User: The target is the putative type IV secretion system protein VirB8 from Trichonephila, possibly a single domain of it.

Target sequence: MNHTEDEFSAMHKLSFSKKEDEYTSTARYLVSKYIEIYESIKIVEPKYQENFIRNNSIHKIYQGFQEKTNNEAVSSKRKIANINVITLSIDRSTKDLVTFAGNATVVFATEQNKEVKNKAVEISFTLSNIKATLAGIIPFKFIVNGYKYR

Starting minibinder sequence: SEKEIKKQIKFIEKLLKYVKKFGSELALDYLLILALQAVKGAKKKENLDKLEKIAEKVIKYAKKKGIKKAEKKAKYILKIAREKKKSN

Predicted starting complex, target first:
């Protein structure tokens, strides 16, 4: 049985502040969660992991996830020790006030076989605003369309 | 600041309405992370009272839906809120 604090995400500190609106704060959370799920091995329930990535990615990105997972099928457990979003931008100049394009650079640490490794990803996504009539427009629909290791 | 925590609590309340209406486990996870941050930072009784009420609502929801991890997290938040109210 896991200790209660072990049940909370390994994600870096999340904050909701005046300098960062609801869209940016939500994007930071979603990007962090996506990477945590994408990069974990034998931590997240396999069916949930696969469904989450499939539902929140374009087909090409999901295919890349499947290939990675197949190549890691015999790998030991890998968890995410921390995640830090270094840059995050959301393009609000689009012609459509409902869907915004976003990009982030994220550094994170993995722990596998007691070894800590640092990695970096550039992630591109769209964030769709659910109509204002739905509980104050939050949360958003989130689709990843780019995922590059650095 | 207590003003920023008050704004965060309002956002948490919006997320809870969304969770109840649509059953989003992702929104519930995000809500619990924000609530934990808020309860650790809150000092005023008004904000602690609201966080206690939110935690109680999440416990009830999580029990109804059988989401044991969310129930456990909400109970932990509730514990912190109650302990901080006693210290004030």
């Amino acid at each position: 049985m896991n200790h209660t604090e072990d049940e909370f995400s390994a994600m870096h500190k999340l904050s909701f502040s005046k300098k960062e609106d609801e869209y940016t704060s939500t994007a930071r959370y979603l990007v962090s969660k996506y990477i945590e799920i994408y990069e974990s091995i034998k931590i997240v329930e396999p069916k949930y992991q696969e469904n989450f990535i499939r539902n929140n990615s374009i087909h090409k990105i999901y295919q890349g996830f499947q290939e990675k997972t197949n190549n890691e099928a015999v790998s030991s457990k890998r968890k995410i020790a921390n995640i830090n979003v270094i840059t995050l931008s959301i393009d609000r100049s689009t012609k459509d006030l409902v869907t915004f394009a976003g990009n982030a650079t994220v550094v994170f640490a993995t722990e596998q076989n007691k070894e800590v490794k640092n990695k970096a990803v550039e992630i591109s996504f769209t964030l769709s605003n659910i109509k204002a009539t739905l509980a104050g427009i939050i949360p958003f629909k989130f689709i990843v369309n780019g995922y590059k290791y650095r | 600041s207590e003003k920023e925590i008050k704004k965060q609590i309002k956002f948490i309340e919006k997320l809870l309405k969304y969770v109840k209406k649509f059953g989003s486990e992702l929104a519930l996870d995000y809500l619990l992370i924000l609530a934990l941050q808020a309860v650790k930072g809150a000092k005023k009784k008004e904000n602690l009272d609201k966080l206690e009420k939110i935690a109680e609502k999440v416990i009830k929801y999580a029990k109804k839906k059988g989401i044991k991890k969310a129930e456990k997290k909400a109970k932990y938040i509730l514990k912190i809120a109650r302990e901080k109210k006693k210290s004030n």

Every structure and outcome here comes from computational prediction of the binding interface, not from measurement.

In the binder's helix 4, K72 only grazes target M1, H3 and T4. Does K72E leave predicted binding intact?

Advisor: Yes, essentially untouched. E72 has no steady target contact, and binder E4 loses its packing on target K18. The lysine probably contributes too little for a charge reversal to matter. The starting design remains the template.

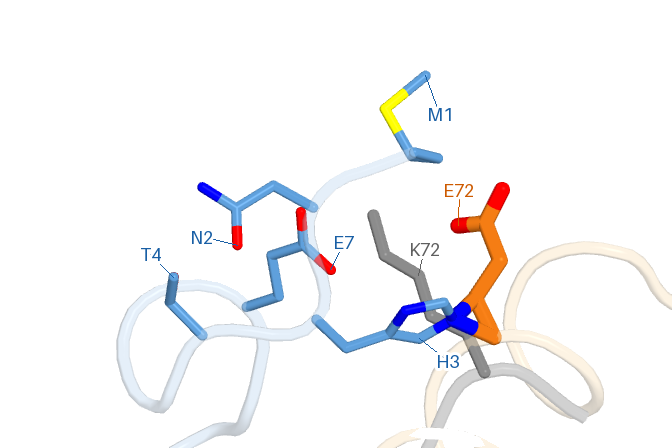
K72E beside target M1, H3 and T4, with the old side chain gray, the new one orange and target residues blue. Dashes in these pictures mark polar contacts in a single prediction; the text goes by what most predictions agree on, which may be fewer bonds.

User: In helix 1, F11 rests on target E22 and F22 has no steady partner, while K69 in helix 4 brushes target E7. Would F11L, F22L and K69E strengthen the modelled grip?

Advisor: No, they weaken it greatly, and no reliable pose emerges. Lost aromatic surface or a negative charge near target E7 could be responsible, but this variant cannot separate them.

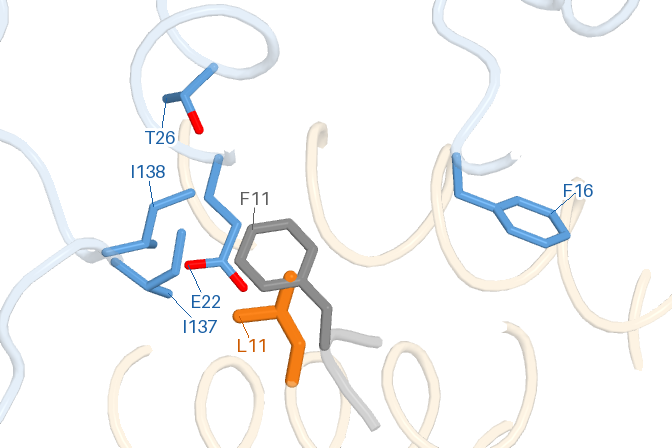
F11L with target F16, E22 and T26.

User: Y18 in helix 1 skims target I138 and P139. In helix 4, K73 lies against target E7 and F8, and Y76 packs on target T4 and E5, hydrogen bonding to E5. Would Y18K, K73I and Y76F be worth keeping?

Advisor: No, predicted binding declines steeply, and the binder's placement becomes uncertain. The variant puts a charge by a nonpolar patch, removes one near target E7 and deletes a hydroxyl. Any of these might hurt.

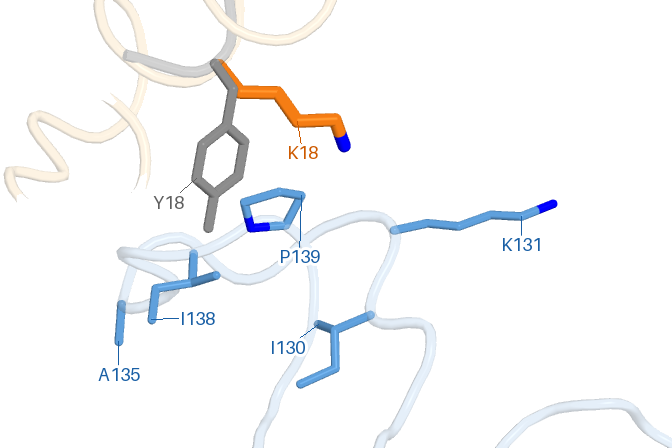
Y18K with target I130, I138 and P139.

User: Y30 in helix 2 packs against target T26 and Y29. Does Y30L preserve modelled binding?

Advisor: No, it impairs it severely, leaving no trustworthy pose. Leucine is hydrophobic but shorter and branched, so this site probably needs the broad, flat face of a ring.

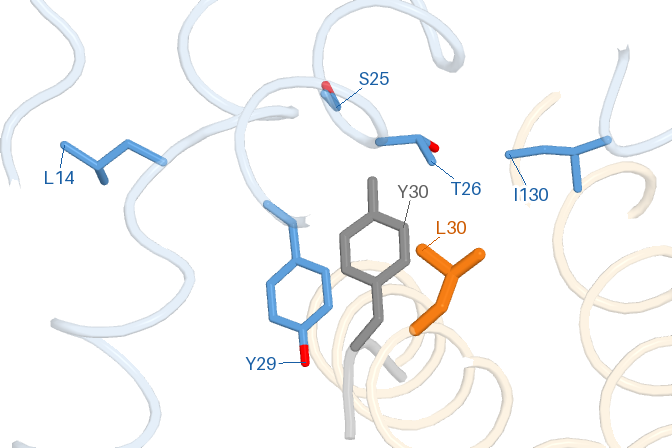
Y30L with target S25, T26 and Y29.

User: In helix 1, Q8 touches target F16 and K21 has no steady contact. L26 in helix 2 nestles against target L30, K33 and F52. Would Q8G, K21D and L26F tighten the predicted hold?

Advisor: No, it is much weaker, and the complex cannot be modelled with confidence. Glycine may destabilize helix 1, or phenylalanine may crowd the leucine's site. The template stays.

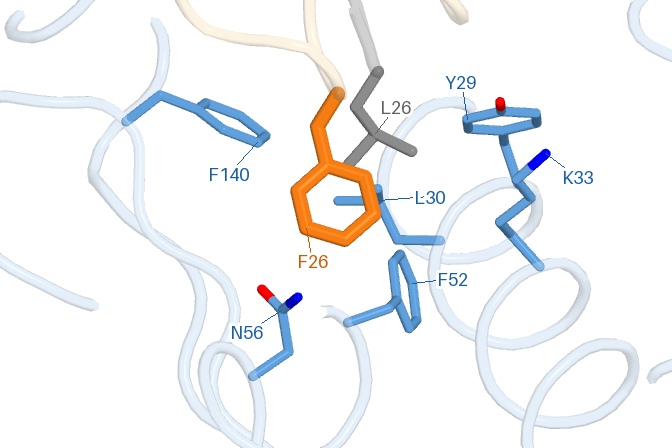
L26F with target L30, K33 and F52.

User: E2 in helix 1 has no steady partner, L26 occupies that largely hydrophobic site, and K73 lies on target E7 and F8. Are E2K, L26Q and K73R worth adopting?

Advisor: No, computed binding falls sharply, with no dependable pose. A polar glutamine against target L30 and F52 is a plausible cause, though it is not tested alone.

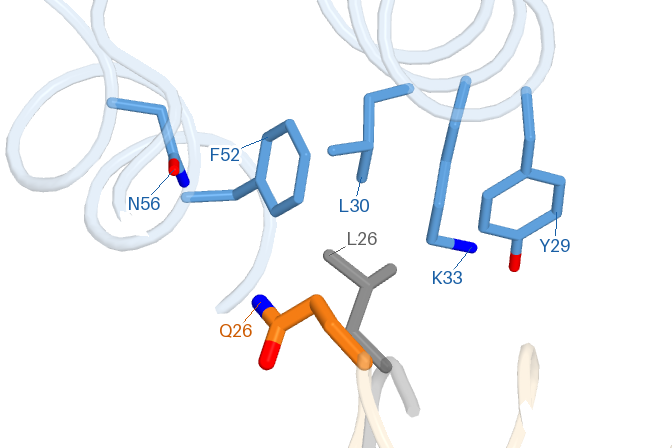
L26Q with target L30, K33 and F52.

User: F22 lacks a steady contact, Y30 sits on target T26 and Y29, and Q37 in helix 2 hydrogen bonds to the backbone of target L14. Does predicted binding survive F22G, Y30K and Q37F?

Advisor: No, it suffers badly, and no convincing arrangement is found. Losing the ring at 30 echoes Y30L, but the lost hydrogen bond and a glycine in helix 1 may also contribute.

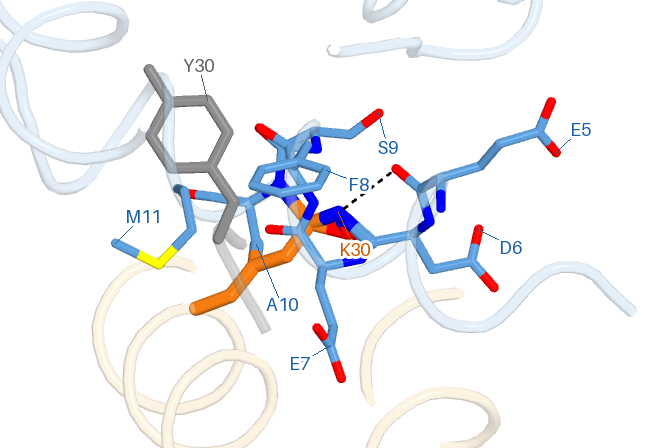
Y30K with target E7, F8 and M11.

User: E4 in helix 1 touches target K18, K72 grazes the target's N-terminus, and Y76 engages target T4 and E5. Would E4R, K72Q and Y76A strengthen the modelled grip?

Advisor: No, it stays roughly where it was. R4 and A76 have no steady contacts, while Q72 packs on and hydrogen bonds to target T4, perhaps offsetting those losses. The template is unchanged.

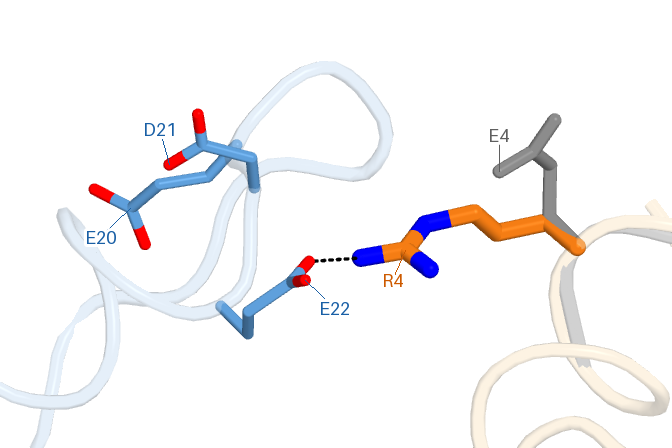
E4R near target E20, D21 and E22, with the old binder overlaid on the new pose.

User: Again E4 touches target K18, K72 grazes the target's N-terminus, and K73 lies on target E7 and F8. Would E4D, K72R and K73R be worth keeping?

Advisor: Yes, predicted binding improves, and all three enter the template. R72 forms a salt bridge with target E7, R73 retains the packing on E7 and F8, and D4 only brushes target K18. Arginine's long reach and broad charged group may suit that glutamate, although no mutation can be credited separately.

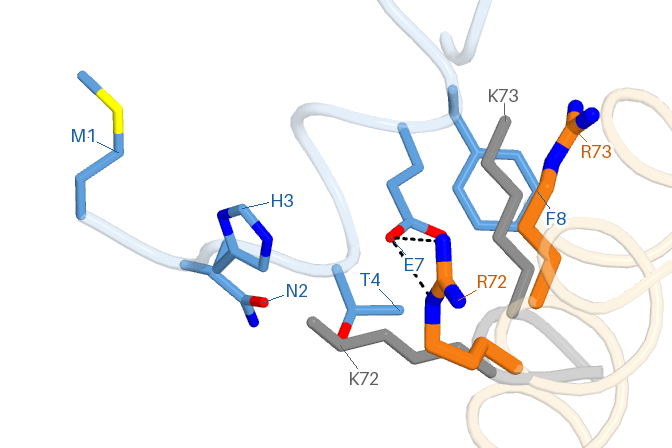
K72R and K73R with target T4, E7 and F8.

User: E25 in helix 2 makes no steady target contact. Does E25K leave computed binding intact?

Advisor: No, it impairs it greatly. K25 finds no partner either, yet binder R72 and R73 lose their contacts with target E7, and binder Y30 loses a hydrogen bond to the backbone of target S25. Local contacts don't explain these distant losses.

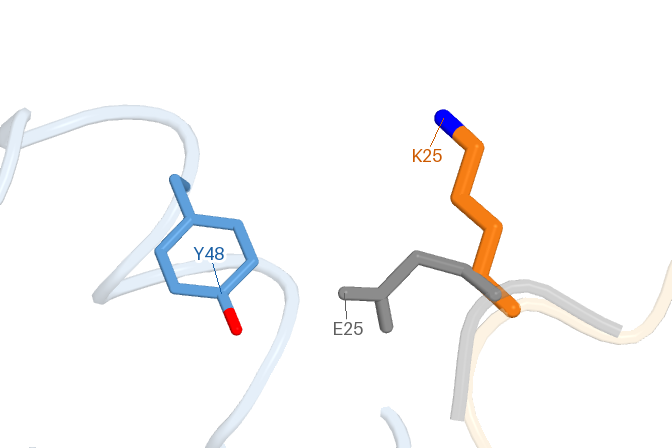
E25K near target Y48.

User: L36 in helix 2 packs against target F8. Would L36E firm up the predicted grip?

Advisor: No, it weakens it drastically. E36 makes no steady contact and the pose shifts, separating binder I33 from target M11 and both arginines from target E7. A carboxylate is probably a poor substitute for leucine against a nonpolar ring.

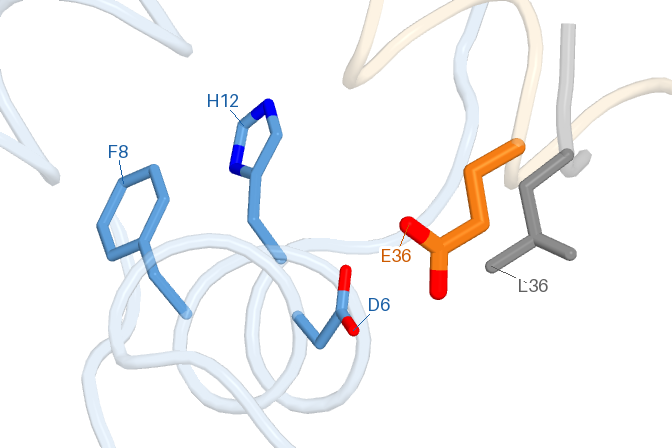
L36E with target D6, F8 and H12.

User: In this template, F22 touches target G136, and R73 lies on target E7 and F8. L26 packs on target Y29, L30, F52 and F140, its backbone hydrogen bonding to Y29. Are F22M, L26F and R73L worth adopting?

Advisor: No, modelled binding declines heavily. M22 has no steady contact, and L73 keeps only target F8. F26 gains target K33 but loses F52 and the hydrogen bond. Binder Y18 also leaves target F140, and binder D29 loses its hydrogen bond to target Y29. The larger ring may fit poorly, though the other mutations could share the blame.

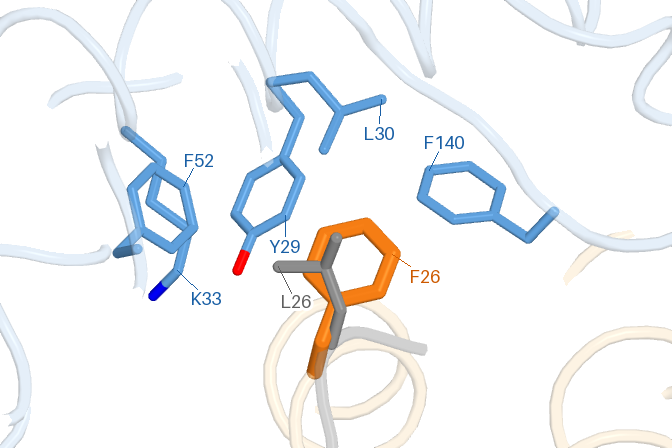
L26F with target Y29, L30, K33, F52 and F140.

User: L15 in helix 1 lightly touches target L134 and F140, L26 holds its site by target Y29 and F52, and Y76 engages target T4 and E5. Do L15W, L26Y and Y76K preserve predicted binding?

Advisor: No, it is far poorer, and the pose is unresolved. Two larger side chains near target F140 could overcrowd the interface, and the ring at 76 is gone too.

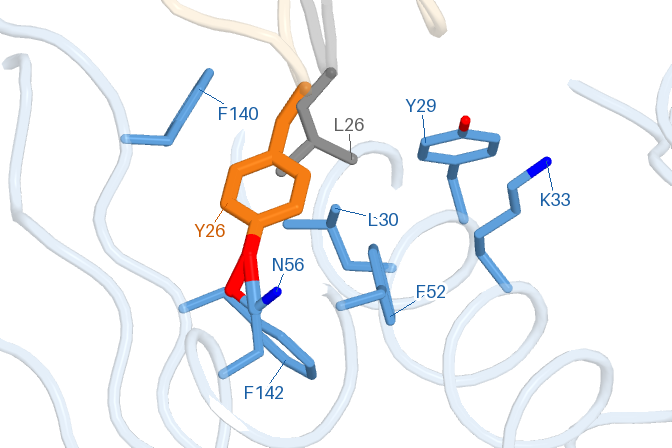
L26Y with target Y29, F52 and F140.

User: Y76 packs on target T4 and E5 and hydrogen bonds to E5. Would Y76A alone strengthen the computed grip?

Advisor: No, it weakens it. Alanine makes no steady contact, and binder I33 loses target M11. The tyrosine's ring and hydroxyl appear useful, and in the earlier variant with Y76A, the accompanying mutations may have masked their loss.

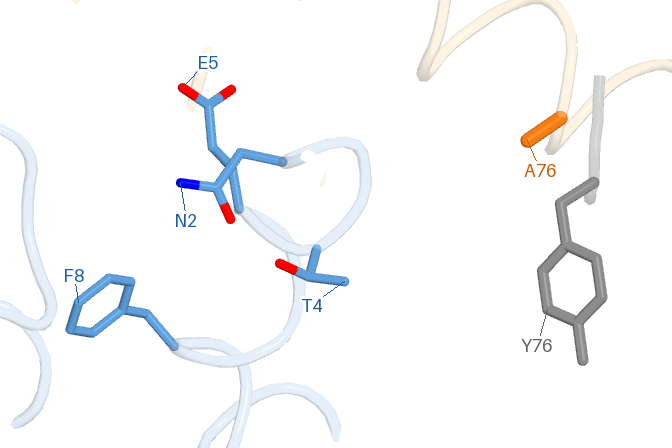
Y76A with target T4, E5 and F8.

User: I77 in helix 4 rests on target F8. Would I77L be worth keeping?

Advisor: No, predicted binding declines. L77 loses target F8, and the pose shifts so that binder Y76 meets that ring instead. Binder L26 stops packing on target Y29, Y30 loses its bond to target S25, and K40 its salt bridge with target E5. The two side chains are the same size, so branching probably matters.

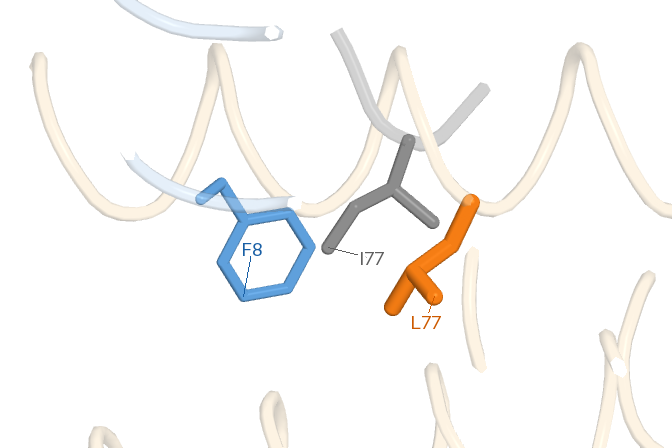
I77L with target F8.

User: Y30 packs on target T26 and Y29, and hydrogen bonds to T26 and to the backbones of target S25 and T26. Does Y30F leave modelled binding intact?

Advisor: Yes, and it improves it, so F30 joins the template. The hydrogen bonds go, but the ring now packs on target F16, S25, T26, Y29 and F140. Binder Q8 moves from target F16 to K18. Without its hydroxyl, the ring likely settles better among aromatic neighbors, giving coverage that leucine cannot.

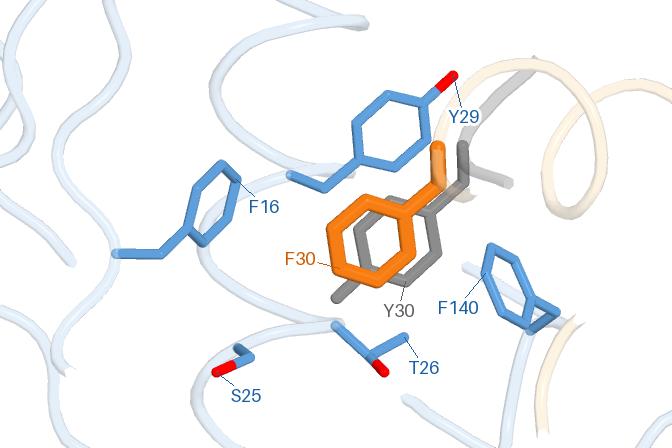
Y30F with target F16, S25, T26, Y29 and F140.

User: K69 now lies against target E7. Would K69L tighten the predicted hold?

Advisor: No, it loosens it greatly. L69 packs on target T4 instead, and the pose shifts. Binder K40 gains a hydrogen bond to target H12, but Q37 loses its bond to that residue's backbone, Y76 its bond to target E5, and Q8 its contact with target K18. A positive charge near E7 probably helps position helix 4.

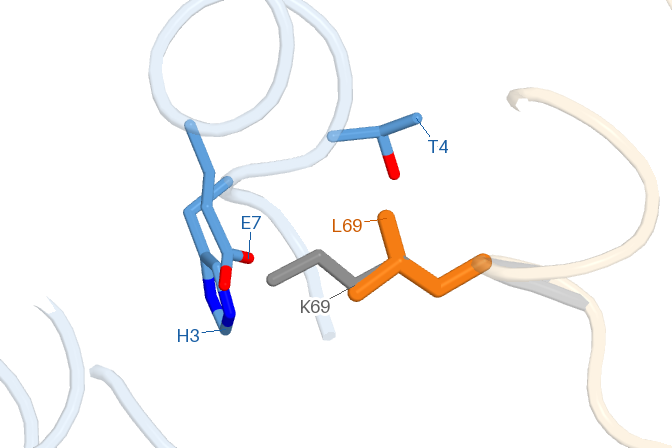
K69L with target H3, T4 and E7, with the old binder overlaid on the new pose.

User: In helix 2, F30 fills its aromatic site, L34 touches target F16, and K40 forms a salt bridge with target E5. Are F30L, L34I and K40P worth adopting?

Advisor: No, computed binding drops steeply. L30 keeps only target T26 and Y29, I34 merely brushes target E22, S25 and T26, and P40 grazes target H12. The pose shifts, pulling binder D4 and Q8 off target K18 and breaking binder K14's salt bridge with target E22. Losing the ring again is a likely factor, and proline may also distort the helix.

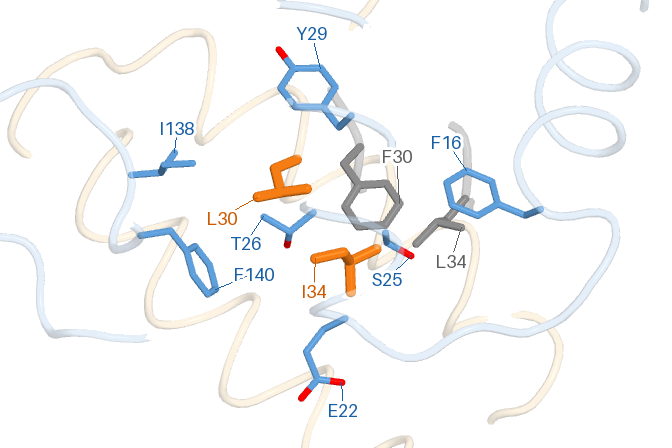
F30L and L34I with target F16, T26, Y29 and F140.

User: Which design comes out best, and what does this target want from a binder?

Advisor: The best carries E4D, Y30F, K72R and K73R. It has a confidently modelled interface and is predicted to bind far better than the start.

Final sequence: SEKDIKKQIKFIEKLLKYVKKFGSELALDFLLILALQAVKGAKKKENLDKLEKIAEKVIKYAKKKGIKKAERRAKYILKIAREKKKSN

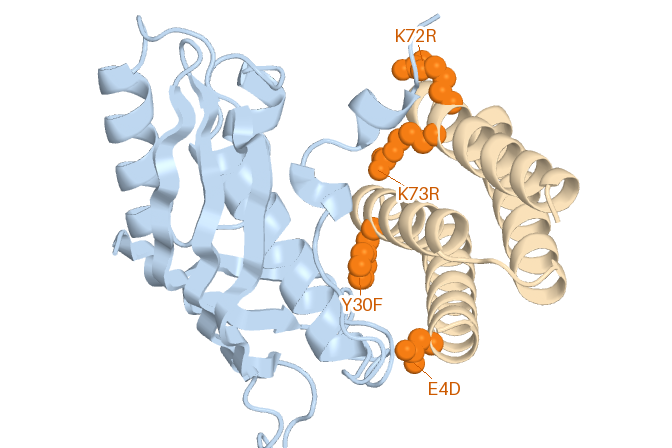
The final complex, with the target pale blue, the binder pale orange and side chains that differ from the start as orange spheres.

The predictions favor a hydrophobic center with an aromatic ring at binder position 30, preferably phenylalanine, against target F16, Y29 and F140. Binder L26 packs on target Y29, F52 and F140, and every variant replacing it fares poorly, though always alongside other mutations. Binder L15 and Y18 cover the patch around target I138, while target F8 favors leucine at 36 and isoleucine at 77.

Around that center, the models favor positive side chains at 69 and 72 facing target E7, arginine at 73 over target F8, and tyrosine at 76 on target T4 and E5. Binder K14, D29 and K40 form salt bridges with target E22, K33 and E5 respectively, and binder Q37 hydrogen bonds to the target backbone.

They argue against leucine at 30, 69 or 77, a negative charge at 36, alanine at 76 and, less certainly, bulky or polar replacements at 26. They also favor keeping binder E25, even though it has no steady contact with the target.